# Substitutions in a minibinder against a DUF1877 family protein

A surface that mixes aromatic and aliphatic side chains with carboxylates and polar loops sets a binder a chemical problem: it must cover the nonpolar groups without stranding the polar ones away from water. This site on a DUF1877 family protein from Bacillota posed that problem for a 65-residue helical minibinder. All structures and effects on binding were computed, not measured.

Target sequence: MSLIVSIIKKNNIIVDTELLEAQVPEPHNNLFGFESYREKLWGMDTINELGCELIFSLKGTNIYAFDEDLDKLRSEFLILLDNLDVIQLHIGDYRDFIEFAAGNALEMIKIALTEKDKVGIAIW

Starting binder sequence: QEPSKLFERDMRRKKRRFRKAARKRLAEAKKKFEANGGGVAALGAFSKFELAFLVFAYLILKEDQ

Computed backbone of the complex, before any changes:
């Protein structure tokens, strides 16, 4: 089964999250890997050592980020992009995928932040 | 925050839409690849991110079989 990054609404909010997701510019989209990537990529020790606690949590749970957790998640993906060389030492074949998936998440977060009072991010 | 049953249904719909879009993108990429003569040289028509997505889309279709 695939993992995706998507925009989700807060409880009791009326908003078209599909319309928001449509603002993500090409080539980026919802792709975030397979379920096996929870342990293999996102949950590897290197991710946790870099301080990417939310991303690392994908090892055992889903991400449902709202409010200040949106900013924290954004910062964690920026850390990943700044440290691709370190990550590549541990999982070299997946560098381009990790870069693409982090970009997918960052574009999605950028749009979610424009409606921060109504929406957040799910990675699941 | 645990999802409700309605939330889970909406999330499953998002995954189905993503998979459908991936199949469509893969089909379009096959046409583009063939139009560029096929083989390794035709891969030059694709960006690194397009190639990353297409590998993943291929794996999605393989998993569905």
């Amino acid at each position: 089964m695939s993992l995706i990054v998507s925009i989700i609404k807060k409880n009791n909010i009326i908003v078209d999250t599909e319309l928001l997701e449509a603002q993500v510019p090409e080539p980026h989209n919802n792709l975030f890997g397979f379920e096996s990537y929870r342990e293999k990529l996102w949950g590897m020790d290197t991710i946790n050592e870099l301080g990417c606690e939310l991303i690392f949590s994908l090892k055992g749970t889903n991400i449902y980020a709202f409010d200040e957790d949106l900013d924290k998640l954004r910062s964690e993906f920026l850390i990943l992009l700044d440290n691709l060389d370190v990550i590549q030492l541990h999982i070299g074949d997946y560098r381009d995928f990790i870069e693409f998936a982090a970009g997918n998440a960052l574009e999605m977060i950028k749009i979610a932040l424009t409606e921060k009072d109504k929406v957040g991010i799910a990675i699941w | 925050q645990e999802p409700s049953k309605l939330f889970e249904r909406d999330m499953r719909r998002k995954k189905r839409r993503f998979r459908k879009a991936a199949r469509k993108r893969l089909a379009e990429a096959k046409k583009k690849f063939e139009a560029n003569g096929g083989g390794v040289a035709a891969l030059g028509a694709f960006s690194k991110f397009e190639l990353a997505f297409l590998v993943f889309a291929y794996l999605i279709l393989k998993e569905d079989q």

Each mutant carried one binder substitution and was compared with the parent, the best design up to that point. Only predicted improvements were carried forward.

## F56T

For F56T, the predicted change in binding was an increase. In helix 3, binder Phe56 had rested against target Ser2, Leu31, Gly33 and Phe34, whereas threonine met Leu31, Gly33 and Phe97. Binder Lys48, Ala52 and Ile60 gained packing against target Asp96, Phe100 and Ser2, respectively, so the smaller side chain may have let the helix settle closer. This mutant became the parent.

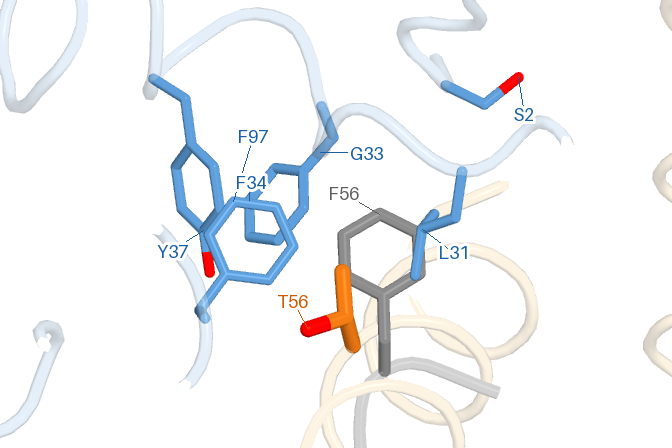
F56T, with the old side chain gray, the new one orange, and target residues including Leu31, Gly33, Phe34 and Phe97 blue. Each close-up shows one of several predicted models, with close polar atoms joined by dashes; a bond that most other predictions lack is treated as absent in the text.

## D10W

The modeled complex suggested that D10W loosened binding. Binder Asp10, in helix 1, had no consistent partner. Tryptophan reached target Ile8, but binder Lys14 lost its hydrogen bonds to target Thr17 and the Ile7 backbone, and binder Arg17 stopped packing against target Glu18. The bulky indole may have displaced its neighbors.

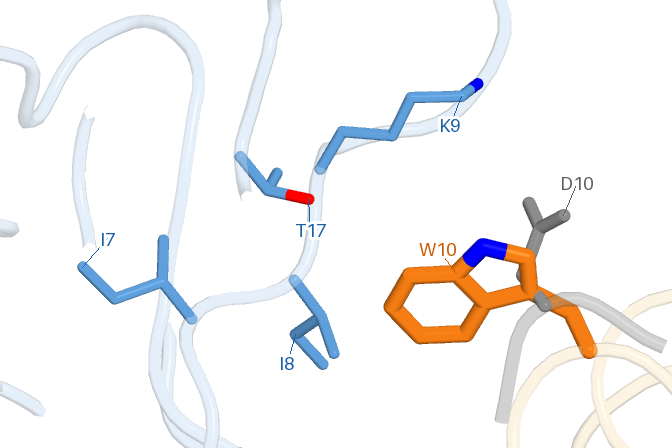
D10W beside target Ile7, Ile8, Lys9 and Thr17.

## D64E

With D64E, the binder was predicted to hold the target much as the parent did. Either acid, at the end of helix 3, only grazed target Met1, so the extra methylene apparently added little.

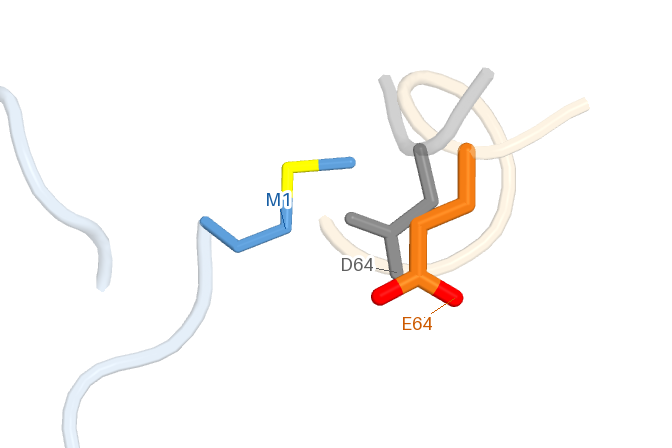
D64E near target Met1.

## F53R

Were the binder to take on F53R, the expected result would be a large loss of binding. Binder Phe53, in helix 3, had lain against target Asn29, Leu31 and Phe100. The mutant could not be placed reliably, leaving its contacts unknown, but a charged guanidinium group probably suited this largely nonpolar patch poorly.

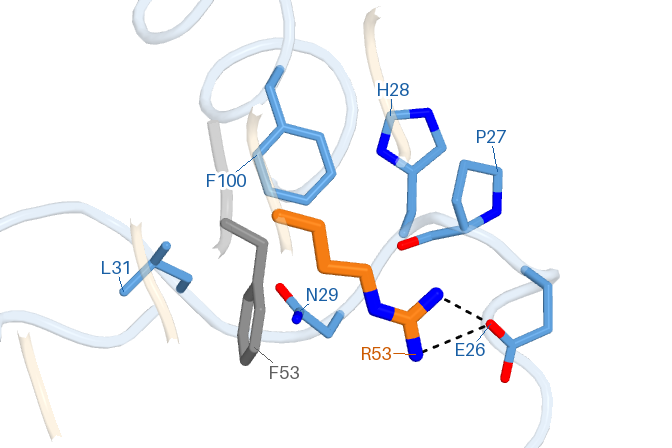
F53R with target residues including Asn29, Leu31 and Phe100.

## R25P

R25P was predicted to be a major setback. Binder Arg25 only brushed target Asn29 in the parent, although it had paired with target Glu26 in the starting design. The mutant's position on the target was uncertain. Proline lacks the backbone NH needed for helical hydrogen bonding, so distortion of helix 1 was a plausible cause.

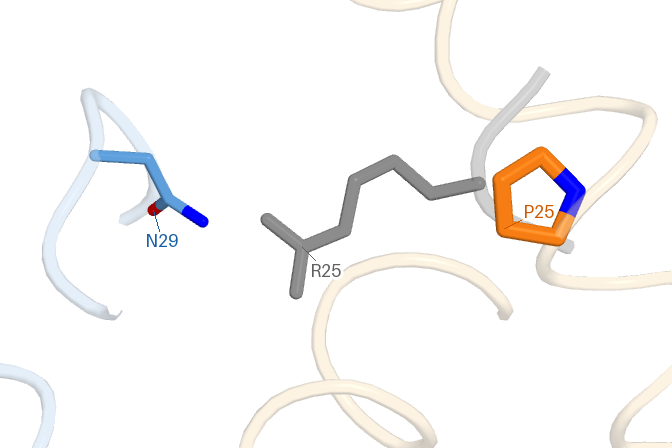
R25P near target Asn29.

## A52I

The computed effect of A52I was an increase in binding. Binder Ala52, in helix 3, had reached only target Phe100, while isoleucine spanned Asp96, Phe97 and Phe100. Binder Lys48 gained a salt bridge to target Asp96, and binder Thr56 gave up target Phe97. The branched hydrocarbon probably filled space beside the aromatic rings of this target helix. The new parent carried F56T and A52I.

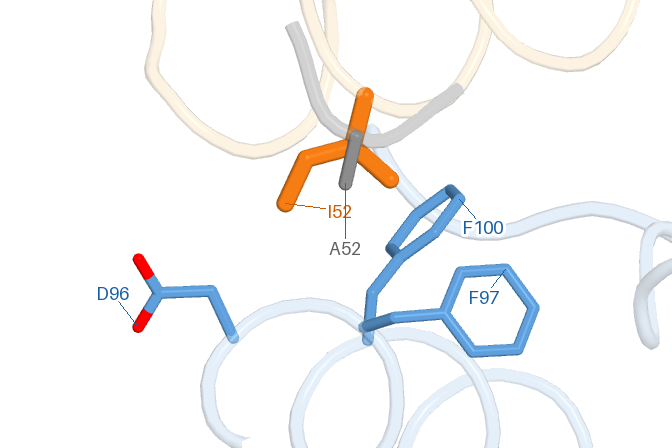
A52I against target Asp96, Phe97 and Phe100.

## I60W

Modeling indicated that I60W weakened binding. In helix 3, binder Ile60 had contacted target Ser2 and Phe34. Tryptophan stayed against Ser2 and hydrogen-bonded to it, but left Phe34. The new polar contact seemingly did not repay the lost hydrophobic one.

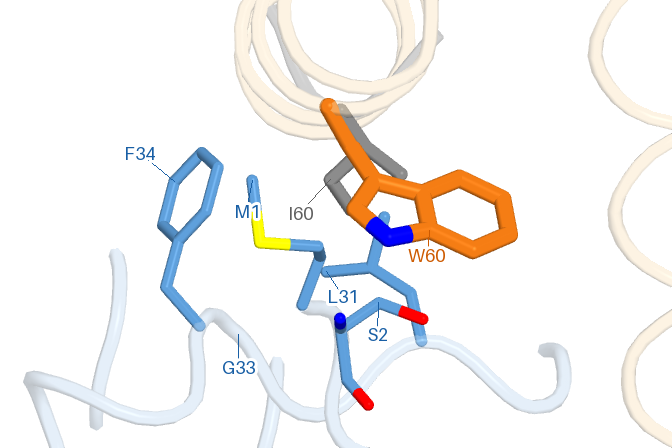
I60W with target residues including Ser2 and Phe34.

## F7I

As for F7I, predicted binding was about that of the parent. Binder Phe7, in helix 1, had leaned on target Ile8 and Tyr64, while isoleucine merely skimmed Lys9 and Asn11. Binder Pro3 picked up target Tyr64, which may have offset the loss.

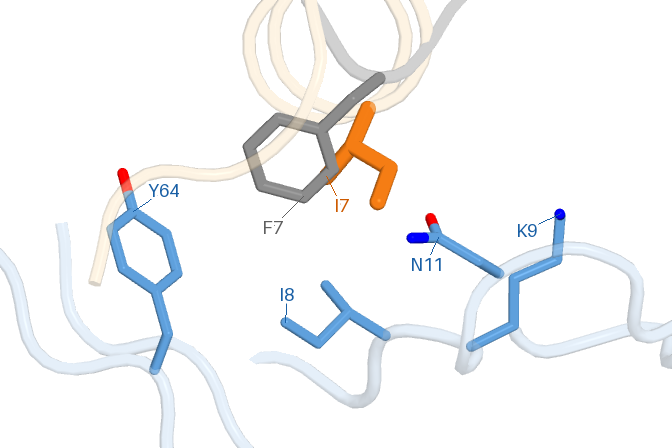
F7I among target Ile8, Lys9, Asn11 and Tyr64.

## D64L

Adopting D64L would be expected to leave binding about unchanged. Like aspartate and glutamate, leucine scarcely reached target Met1, suggesting that neither charge nor hydrophobicity mattered much at this edge.

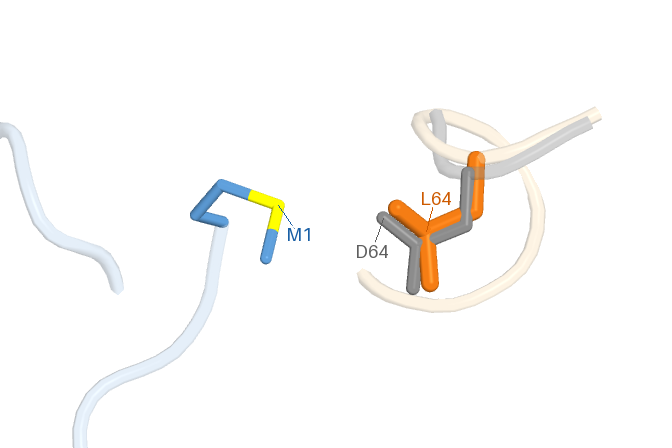
D64L near target Met1.

## R9K

R9K was predicted to be a wash. Neither cation at this helix 1 position held a steady target contact. Binder Phe18 lost target Asn30 and binder Arg25 lost a salt bridge to target Glu26, with no evident cost.

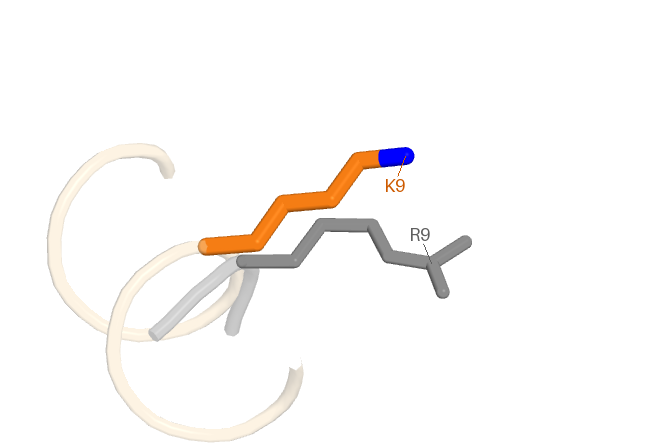
R9K, with no target residue close enough to be drawn.

## F18S

For F18S, the predicted change in binding was a steep decrease. The ring of binder Phe18, in helix 1, had covered target Ile4, Asn30 and Leu31. Serine offered only a hydrogen bond to Asn30. Elsewhere, binder Ile60 gained target Leu31, and binder Arg25 lost target Glu26. Removing a broad aromatic surface from between the target's strand and loop probably did the damage.

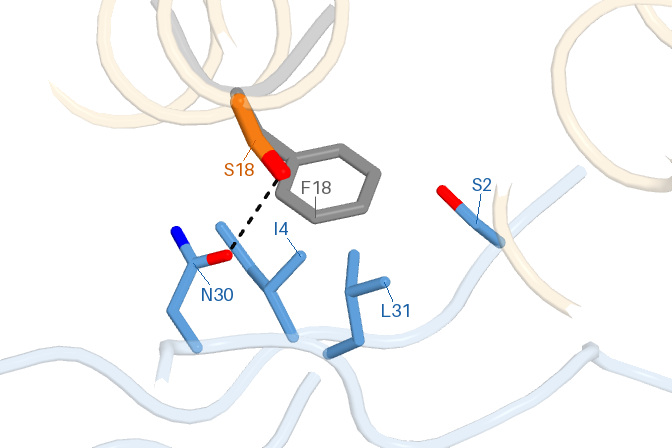
F18S with target Ser2, Ile4, Asn30 and Leu31.

## F49Y

The modeled complex suggested that F49Y left binding essentially as it was. In helix 3, tyrosine kept phenylalanine's packing against target Pro27, His28, Glu99 and Phe100 and added a hydrogen bond to Glu99, while binder Arg25 lost target Glu26. The shared ring probably did most of the work, since a new hydrogen bond often just replaces one to water.

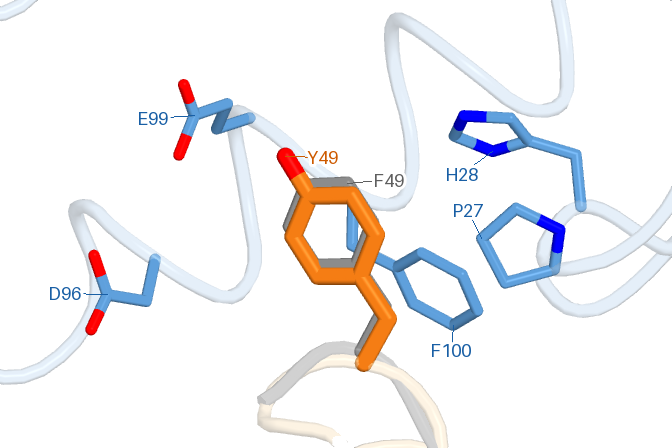
F49Y among target Pro27, His28, Asp96, Glu99 and Phe100.

## F7Y

With F7Y, the binder was computed to bind about as tightly as the parent. Tyrosine retained target Ile8 and Tyr64 and added Phe66. Binder Met11 traded target Ile8 for Ile4 and Ala122, and binder Arg12 reached target Trp124. Taken with F7I, this suggested a tolerant position where extra contacts bought little.

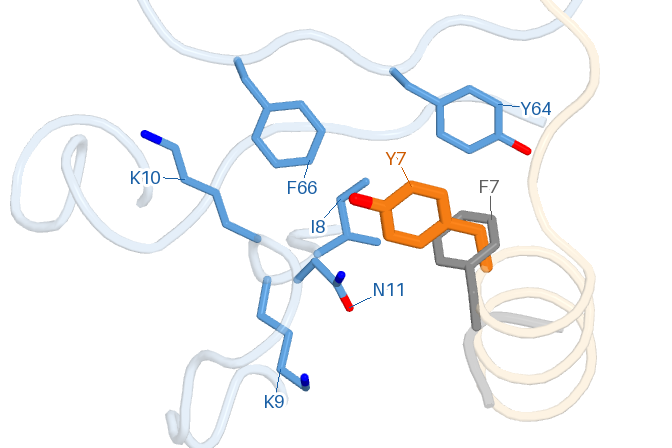
F7Y with target residues including Ile8, Tyr64 and Phe66.

## K20R

Were the binder to carry K20R, no real change in binding would be expected. Neither residue at this helix 1 position engaged the target consistently, and the positive charge was preserved.

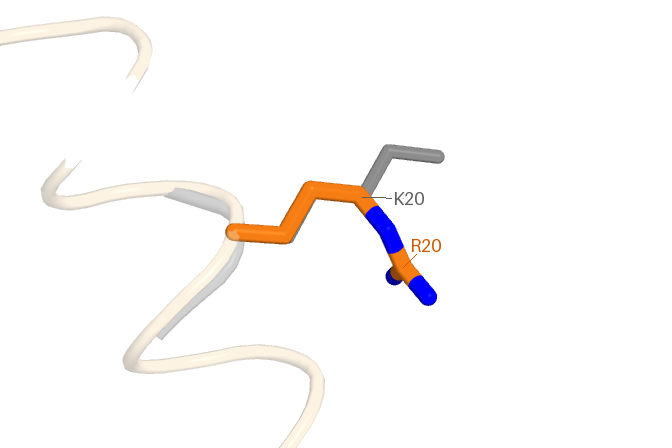
K20R, with no target residue near enough to appear.

## F18L

F18L was a severe setback in the prediction. Binder Phe18 had sat against target Ile4, Asn30 and Leu31, but no trustworthy arrangement emerged for the leucine mutant. Alongside F18S, this implied that hydrophobicity alone was insufficient and that the ring's size or flat shape mattered.

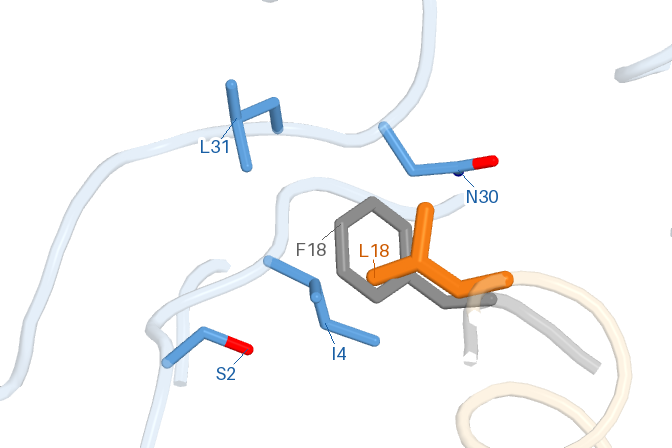
F18L with target Ser2, Ile4, Asn30 and Leu31.

## K14A

The computed change in binding for K14A was an increase. In helix 1, binder Lys14 had packed against target Ser6, hydrogen-bonded to Thr17 and the Ile7 backbone, and formed salt bridges with Glu18 and Glu21. Alanine made only glancing contact with target Ile4, Ser6 and Trp124. Binder Phe7 gained target Trp124, and binder Phe18 exchanged target Asn30 for Ser2. Binder Met11 and Lys15 lost packing against target Ile8 and Trp124, respectively.

These contacts did not readily explain the gain. Possibly the lysine's polar bonds had not covered the cost of desolvating and immobilizing it. The substitution was kept.

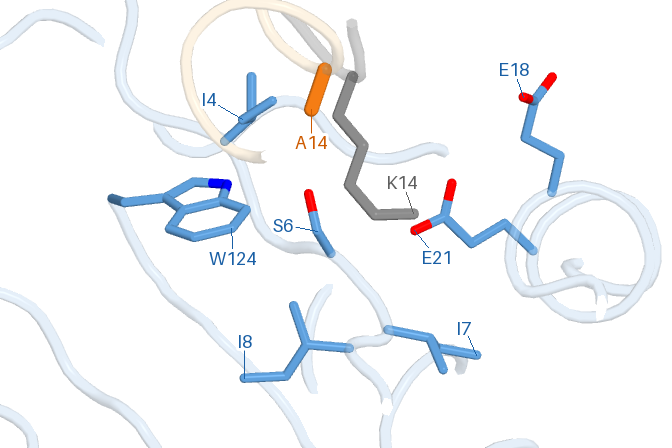
K14A with target residues including Ile4, Ser6, Glu18, Glu21 and Trp124.

## F56T, A52I and K14A together

The best design combined these substitutions and was predicted to bind far better than the starting binder, with a confidently modeled interface.

Final binder sequence: QEPSKLFERDMRRAKRRFRKAARKRLAEAKKKFEANGGGVAALGAFSKFELIFLVTAYLILKEDQ

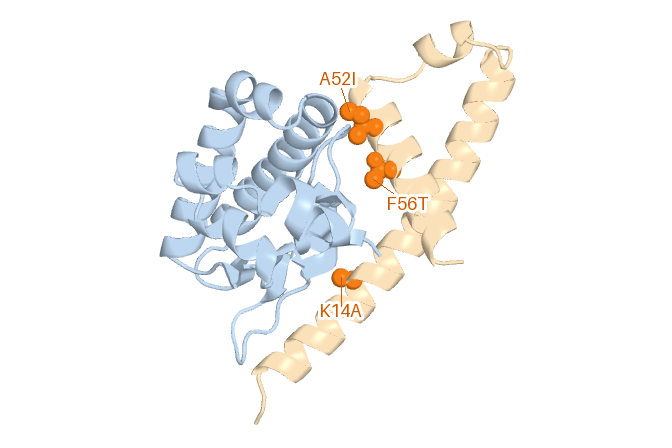
The whole final complex, with the target pale blue, the binder pale orange, and the side chains changed by K14A, A52I and F56T as orange spheres.

## What this target wants from a binder

The predictions favored an aromatic core: binder Phe18 over target Ile4 and Leu31, and binder Phe53 over target Leu31 and Phe100. Beside it, binder position 49 accepted phenylalanine or tyrosine. The surrounding positions favored carefully sized side chains, with isoleucine at 52 against target Phe97 and Phe100, compact threonine at 56, isoleucine at 60 against target Phe34, and alanine over lysine at 14.

The final model also paired binder Lys15 with target Glu35, binder Arg17 with target Glu18, and binder Lys48 with target Asp96 and Glu99, although no mutant tested those positions. Binder positions 7, 9, 20 and 64 tolerated the substitutions tried.

The predictions most strongly disfavored losing the ring at binder position 18, arginine at 53 and proline at 25, followed by tryptophan at 10 or 60. Overall, they favored well-fitted nonpolar packing over additional hydrogen bonds.